The starting design is a 63-residue helical minibinder that lies against UDP-N-acetylmuramoylalanyl-D-glutamate--2,6-diaminopimelate ligase, a cell wall enzyme from Alphaproteobacteria. Nothing here is measured: the structures and the effects on binding are all computed predictions.

Target sequence: MERAVVLPNGASAYVDYAHTPDALARLLASLRPHARGKLVVVFGAGGDRDRGKRPLMAQEAARGADVAIITDDNPRTENAAAIRAEVRTGAPDALEIGGRRQAIAEALSMLGPDDVLVVAGKGHEQGQIIGTEVHPFDDAAVLRELAGAQTSATSKQANPA

Starting design: MSELSEEDLRLIRFLMRYIERQGVVDEEQFESILRMAERFGMSEEARREVLRFWRRFRARAAQ

The two are predicted to dock like this:
């Protein structure tokens, strides 16, 4: 796992490759001591891959984190919403946000100073496979960009009269 | 007079956006959201604010 950014309020955000039930369980257990507040996980399952792990991944995410958010990984040739629905059967109370960038943005918005976020499944991969196309997508880069936008947004000034 | 903490306000804003974005009108789906929020430490006052918002949102969606 890699700490991609520390938010202005002190919250930490990590990226990791974990994309199996056991890997998610180990990841969250290793991060739990670093989360003095809440631990939030954003994750998804790949399309055209072992479907049996989908509910088990959610089960481990819900066990290991205070909040689990199901989003898209590489849907490939499958319908992204259908993949998310299968994952959700393992954790019916998990949140579901299609669009990986949007899921990361919302997860960051809920973090207090002692909270930890981890975005799992891609690690340092630089693409998202949708259909037969690879779209540029880097979890750490998205985290840093969005955290920088929060810094700009919270640096408001009184309007000059 | 406000008993809402900064943590409550962050959670309320997050949940209001989530409800709107996802179009959460189903009662079971809303109750699932509340169970998650309890795990995240939602106060009773914050819960009442989200419930009030959801009832208004659902009523508008039914029009």
């Amino acid at each position: 796992m890699e700490r991609a950014v520390v938010l202005p309020n002190g919250a930490s955000a990590y990226v990791d490759y974990a994309h199996t039930p056991d890997a998610l369980a180990r990841l969250l257990a290793s991060l739990r001591p670093h989360a003095r507040g809440k631990l939030v996980v954003v994750f998804g399952a790949g399309g055209d891959r072992d479907r049996g792990k989908r509910p088990l991944m959610a089960q481990e995410a819900a066990r290991g984190a205070d909040v689990a958010i199901i989003t898209d990984d590489n849907p490939r040739t499958e319908n992204a919403a259908a993949i998310r629905a299968e994952v959700r059967t393992g954790a019916p109370d998990a949140l579901e946000i299609g669009g990986r960038r949007q899921a990361i943005a919302e997860a960051l918005s809920m973090l207090g100073p002692d909270d930890v976020l981890v975005v799992a499944g891609k690690g340092h991969e630089q693409g998202q496979i949708i259909g037969t196309e690879v779209h540029p997508f880097d979890d750490a880069a998205v985290l840093r960009e969005l955290a920088g936008a929060q810094t700009s947004a919270t640096s408001k000034q009184a309007n000059p009269a | 007079m406000s008993e809402l903490s900064e943590e409550d306000l962050r959670l309320i804003r997050f949940l209001m956006r989530y409800i709107e974005r996802q179009g959460v009108v189903d009662e079971e789906q809303f109750e699932s959201i509340l169970r998650m929020a309890e795990r995240f430490g939602m106060s009773e006052e914050a819960r009442r604010e989200v419930l009030r918002f959801w009832r208004r949102f659902r009523a508008r969606a039914a029009q």

Binder helix 1 runs along a target helix and its neighboring loops. Its F14 and Y18 cover a nonpolar patch formed by target L95, I97 and M110, while R17 and R21 pair with target E106. From binder helix 2, M36 and F40 meet target V67, S32 and R35 engage target D93, and R39 reaches the backbone of a target helix and loop.

Each variant is compared with the parent sequence, meaning the best design so far. Changes are always to the binder.

Consider R39→K. Relative to the parent sequence, predicted affinity is about the same. The helix 2 arginine hydrogen bonds to the backbone of target A62 and A65, whereas lysine only grazes that area. Keeping a long, positive side chain may make up for the lost bonds. R39 stays.

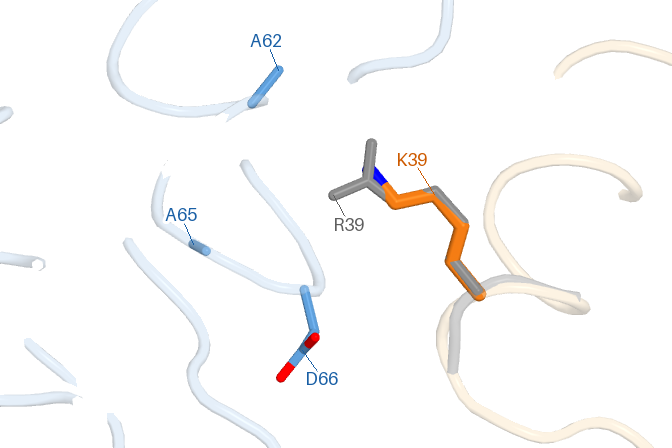
R39→K beside target A62, A65 and D66, with the old side chain in gray, the new one in orange and target residues in blue. Here and below, any dashes link polar atoms that lie close in one sampled model; some don't hold up in repeat predictions, and the text doesn't count them.

R39→I is evaluated next, and the prediction is strongly unfavorable. Isoleucine just brushes target K38 and D66, and binder S32 also loses its hydrogen bond to target P92. Unlike lysine, this short, branched side chain offers neither charge nor a hydrogen bond donor, which probably suits exposed backbone carbonyls poorly.

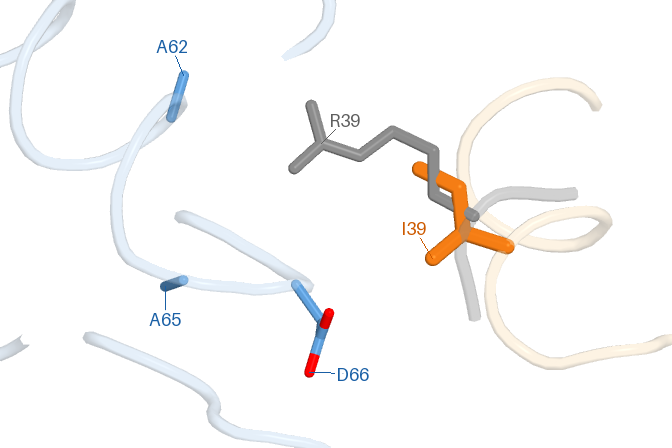
R39→I with target A62, A65 and D66.

The R10→Q variant is predicted to bind far less strongly than the parent sequence. In helix 1, the arginine rests against target L111. Its length may matter for reaching that loop, but the variant cannot be placed on the target with confidence, so the cause is uncertain.

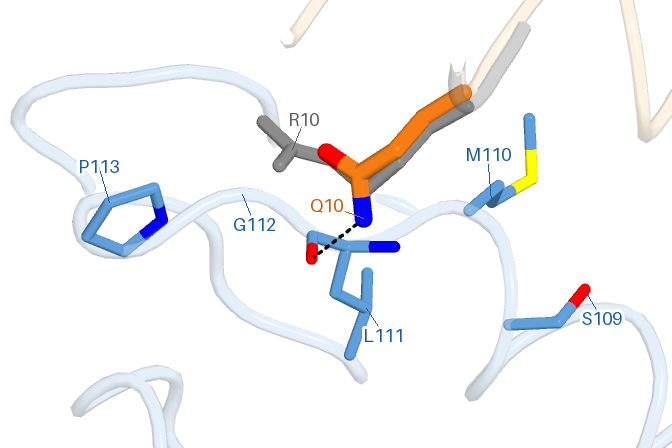
R10→Q with target S109, M110, L111, G112 and P113.

Judged against the parent sequence, R21→E greatly diminishes modelled binding. R21 lies against target Q102 and forms a salt bridge with target E106. Glutamate holds no lasting contact, and neighboring binder Q22 loses its backbone hydrogen bond to target E96. Repulsion from E106 is a likely contributor.

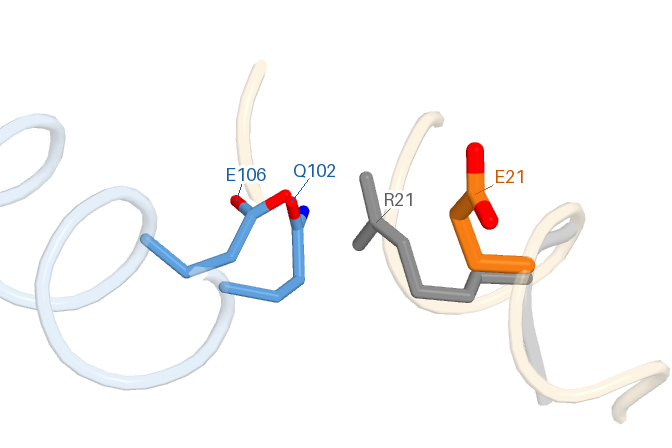
R21→E with target Q102 and E106.

M36→Q is predicted to strengthen binding. The helix 2 methionine touches target V67 and L95, while glutamine leans on target D93 and hydrogen bonds to its backbone. Binder R10 and L11 gain contact with target G112 and M110 respectively, though binder S32 and F40 give up some contacts. An amide plausibly suits this border between nonpolar side chains and exposed backbone. This variant becomes the parent sequence.

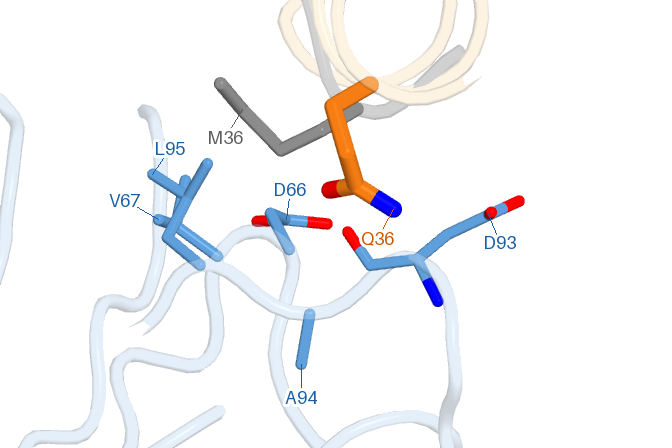
M36→Q with target D66, V67, D93, A94 and L95.

With R39→K, now alongside Q36, the binder is expected to hold the target more loosely. Lysine again fails to reproduce the backbone hydrogen bonds to target A62 and A65, and this time binder L11 also loses contact with target M110. That may explain the different outcome, and it suggests that tolerance for a change depends on the surrounding sequence.

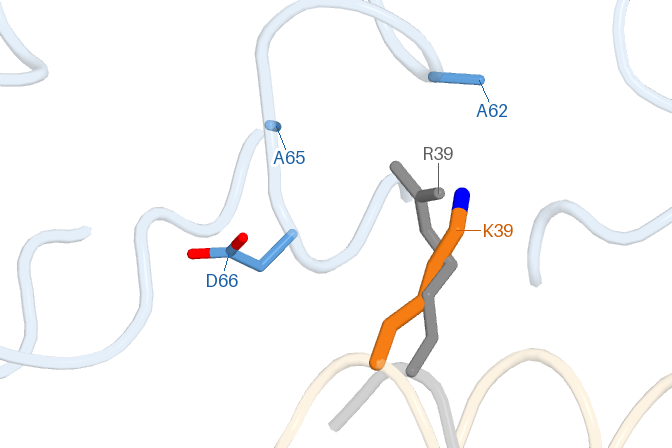
R39→K in the Q36 background, with target A62, A65 and D66.

Consider A61→Q, which leaves predicted affinity essentially where it was. Neither residue at this helix 3 position keeps in touch with the target. Binder R10 and R21 lose a little packing, at no evident cost, and the change is not kept.

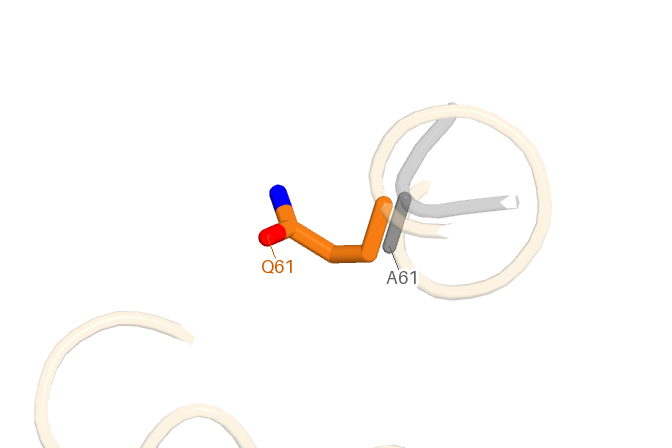
A61→Q, with no target residue close enough to draw.

For E49→D, the computed effect on binding is neutral. This shortens an acidic side chain in helix 3 that has no stable target contact in either form. Binder R39 loses its hydrogen bond to target A65, but that does not register in the outcome. E49 stays.

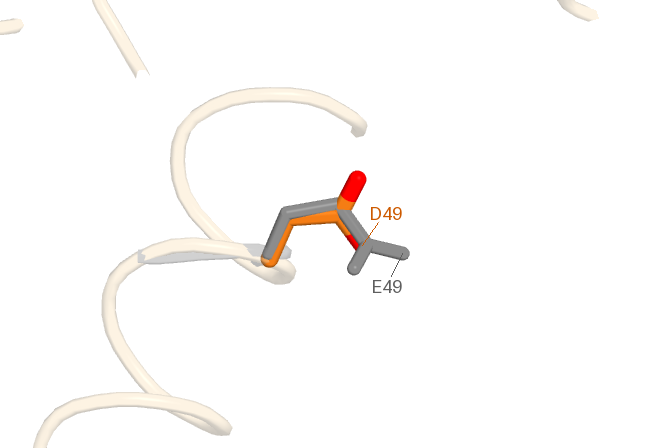
E49→D, with no target residue near enough to show.

The E7→T variant is predicted to bind much more weakly than the parent sequence. Early in helix 1, E7 forms a salt bridge with target K38, despite sitting near the like-charged target D115. Threonine is short and neutral and makes no lasting contact. Binder S32 and F40 gain packing while L11 and R21 lose some, so the salt bridge may help hold helix 1 in position.

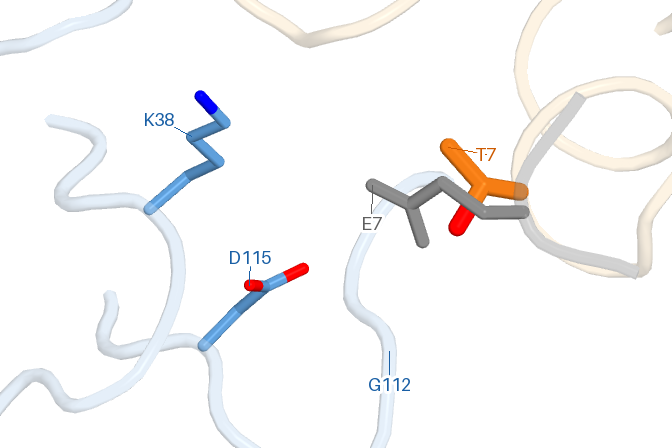
E7→T with target K38, G112 and D115.

Against the parent sequence, Q36→R sharply reduces modelled binding. Glutamine's hydrogen bond to the target D93 backbone disappears, and arginine only skims target A68 and D93. Binder L11 also comes away from target M110. Although an acidic residue is nearby, arginine forms no salt bridge, perhaps because it is too large for a spot that accepts methionine and glutamine.

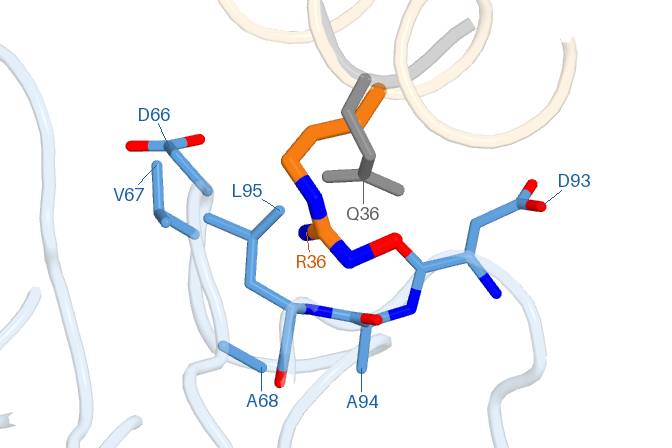
Q36→R with target D66, V67, A68, D93, A94 and L95.

F40→M is predicted to improve binding. On helix 2, phenylalanine contacts target V67 and M110; methionine keeps V67 and trades M110 for target K38. Binder Q36 shifts from target D93 to touch L95 and hydrogen bond to the D66 backbone, and binder S32 regains its bond to target P92, while R10 leaves target G112. A slimmer, more flexible side chain may let helix 2 settle better. The parent sequence now carries M36→Q/F40→M.

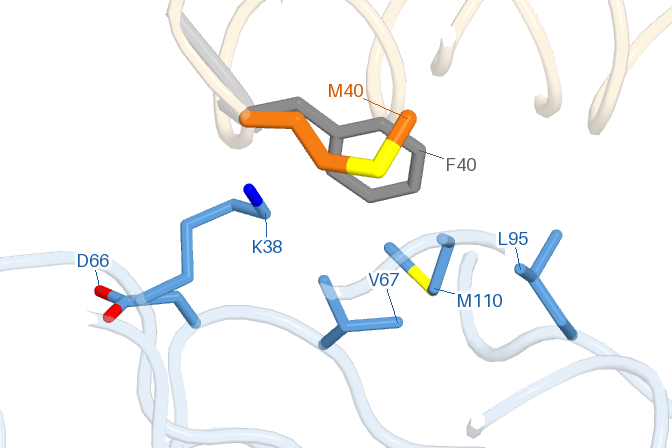
F40→M with target K38, D66, V67, L95 and M110.

With Y18→G, the expected grip on the target is far looser. The helix 1 tyrosine covers target L95 and I97 and hydrogen bonds to the backbone of target E96. Glycine does none of this, and binder M40 loses contact with target K38. Removing the ring probably leaves a gap, and glycine may also destabilize the helix.

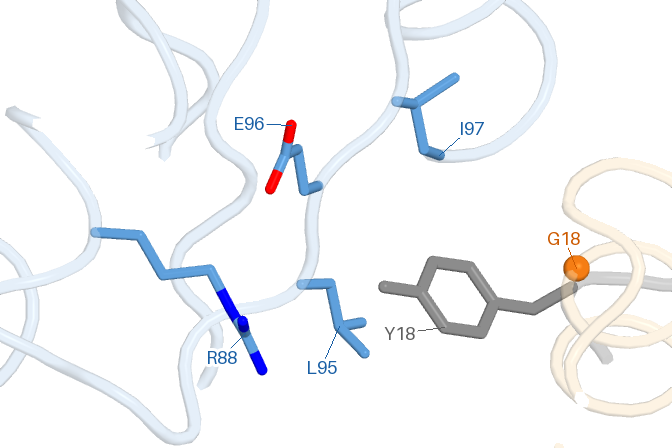
Y18→G with target R88, L95, E96 and I97.

Consider D26→E: predicted affinity is neither appreciably raised nor lowered. The position lies in a binder loop, where neither residue maintains contact with the target. The charge is preserved and the interface is unchanged, so a neutral result makes sense. D26 stays.

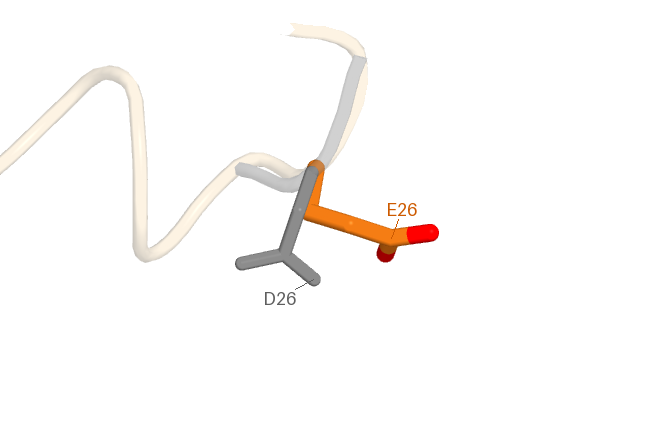
D26→E, with no target residue within drawing range.

The prediction for S32→A is neutral. Serine in helix 2 hydrogen bonds to target D93 and to the backbone of target P92, while alanine simply rests against D93. These exposed bonds may be worth little in competition with water, or alanine's preference for helices may offset their loss. The parent sequence keeps S32.

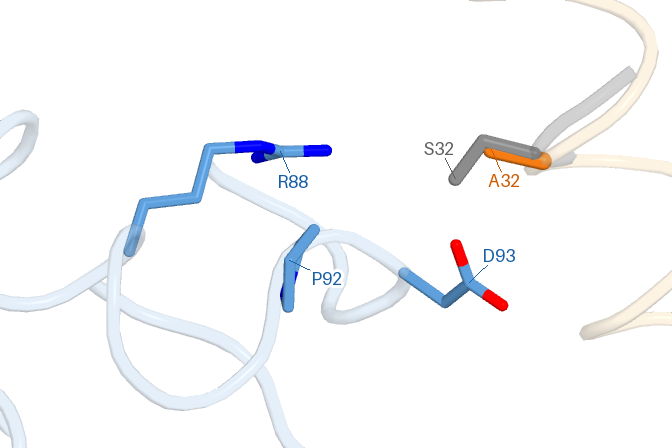
S32→A with target R88, P92 and D93.

The R10→P variant is predicted to bind less strongly than the parent sequence. Arginine now lies against target M110 and L111, whereas proline hardly reaches target S109 and M110. Binder E7 also loses its salt bridge with target K38. Proline may distort helix 1, though the earlier glutamine result suggests that losing arginine is costly in itself.

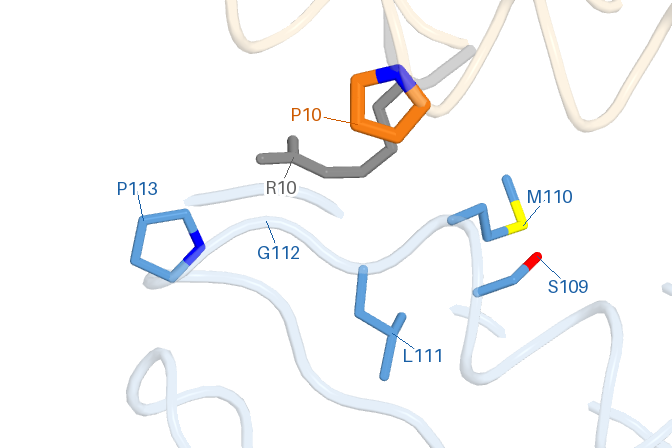
R10→P with target S109, M110, L111, G112 and P113.

Judged against the parent sequence, R17→E diminishes computed binding. The helix 1 arginine forms a salt bridge with target E106 and a hydrogen bond with target S109. Glutamate keeps neither, and binder Q22 lets go of the target E96 backbone. As at position 21, an acid facing E106 is probably repelled, although the predicted penalty is smaller here.

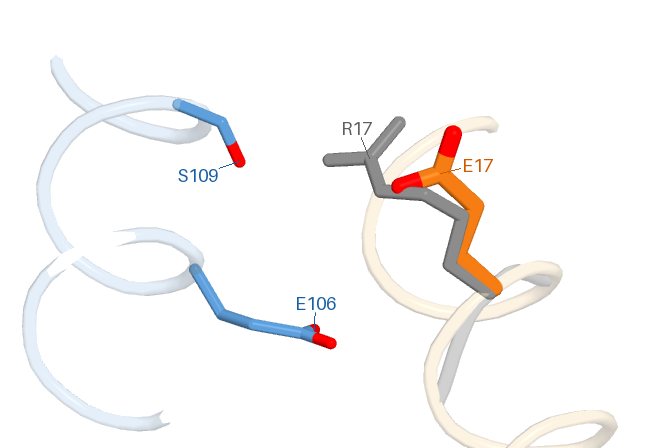
R17→E with target E106 and S109.

L11→N is predicted to leave binding about unchanged. The helix 1 leucine touches target M110, while asparagine hydrogen bonds to target K38, and binder R10 picks up contact with target G112. This looks like an even trade of nonpolar contact for polar contact. L11 stays.

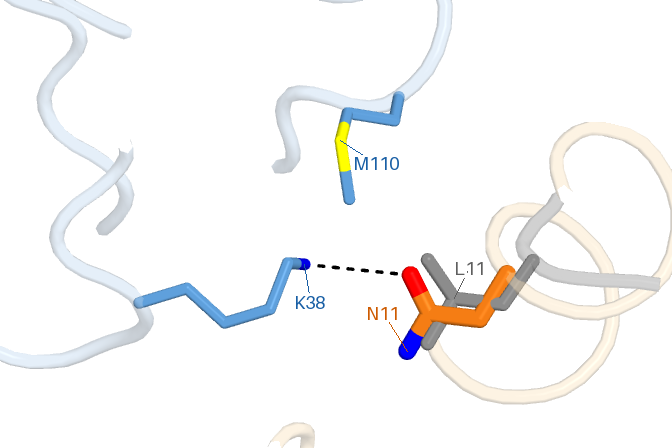
L11→N with target K38 and M110.

With Y18→E, the binder is expected to hold the target far more loosely. The change removes the ring that covers target L95 and I97, along with the hydroxyl available to the target E96 backbone. A charge is probably ill suited to that nonpolar patch, but the variant's placement is too uncertain to say what glutamate touches.

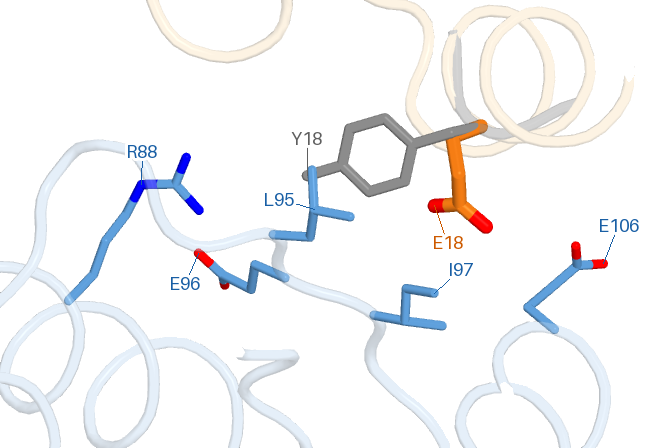
Y18→E laid onto the parent sequence's pose, with target R88, L95, E96, I97 and E106.

The best design overall is M36→Q/F40→M. It is predicted to bind far better than the starting design, and its interface is modelled with confidence.

Final design: MSELSEEDLRLIRFLMRYIERQGVVDEEQFESILRQAERMGMSEEARREVLRFWRRFRARAAQ

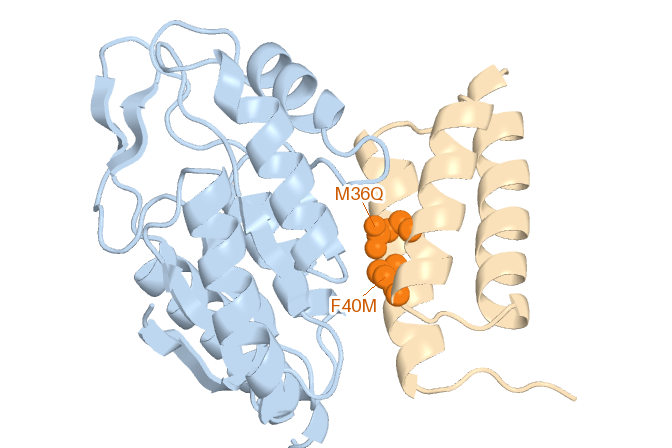
The whole final complex, with the target in pale blue, the binder in pale orange and the changed side chains, Q36 and M40, as orange spheres.

The predictions favor a binder whose helix 1 combines nonpolar cover with matched charges. They favor tyrosine at binder position 18 over target L95 and I97, arginines at 17 and 21 facing target E106, glutamate at 7 for target K38, and arginine at 10 against target M110 and L111. Binder F14 and R35 also sit in the interface, but neither is varied, so their importance is untested.

On helix 2, the predictions favor a neutral amide at binder position 36, flexible methionine at 40 against target K38 and V67, and arginine at 39 for the backbone of target A62 and A65. Binder positions 11 and 32 tolerate the changes tried, as do 26, 49 and 61 away from the interface. They disfavor acids facing target E106, glycine or glutamate in place of binder Y18, threonine at 7, glutamine or proline at 10, arginine at 36, and isoleucine at 39, where even lysine falls short once Q36 is present.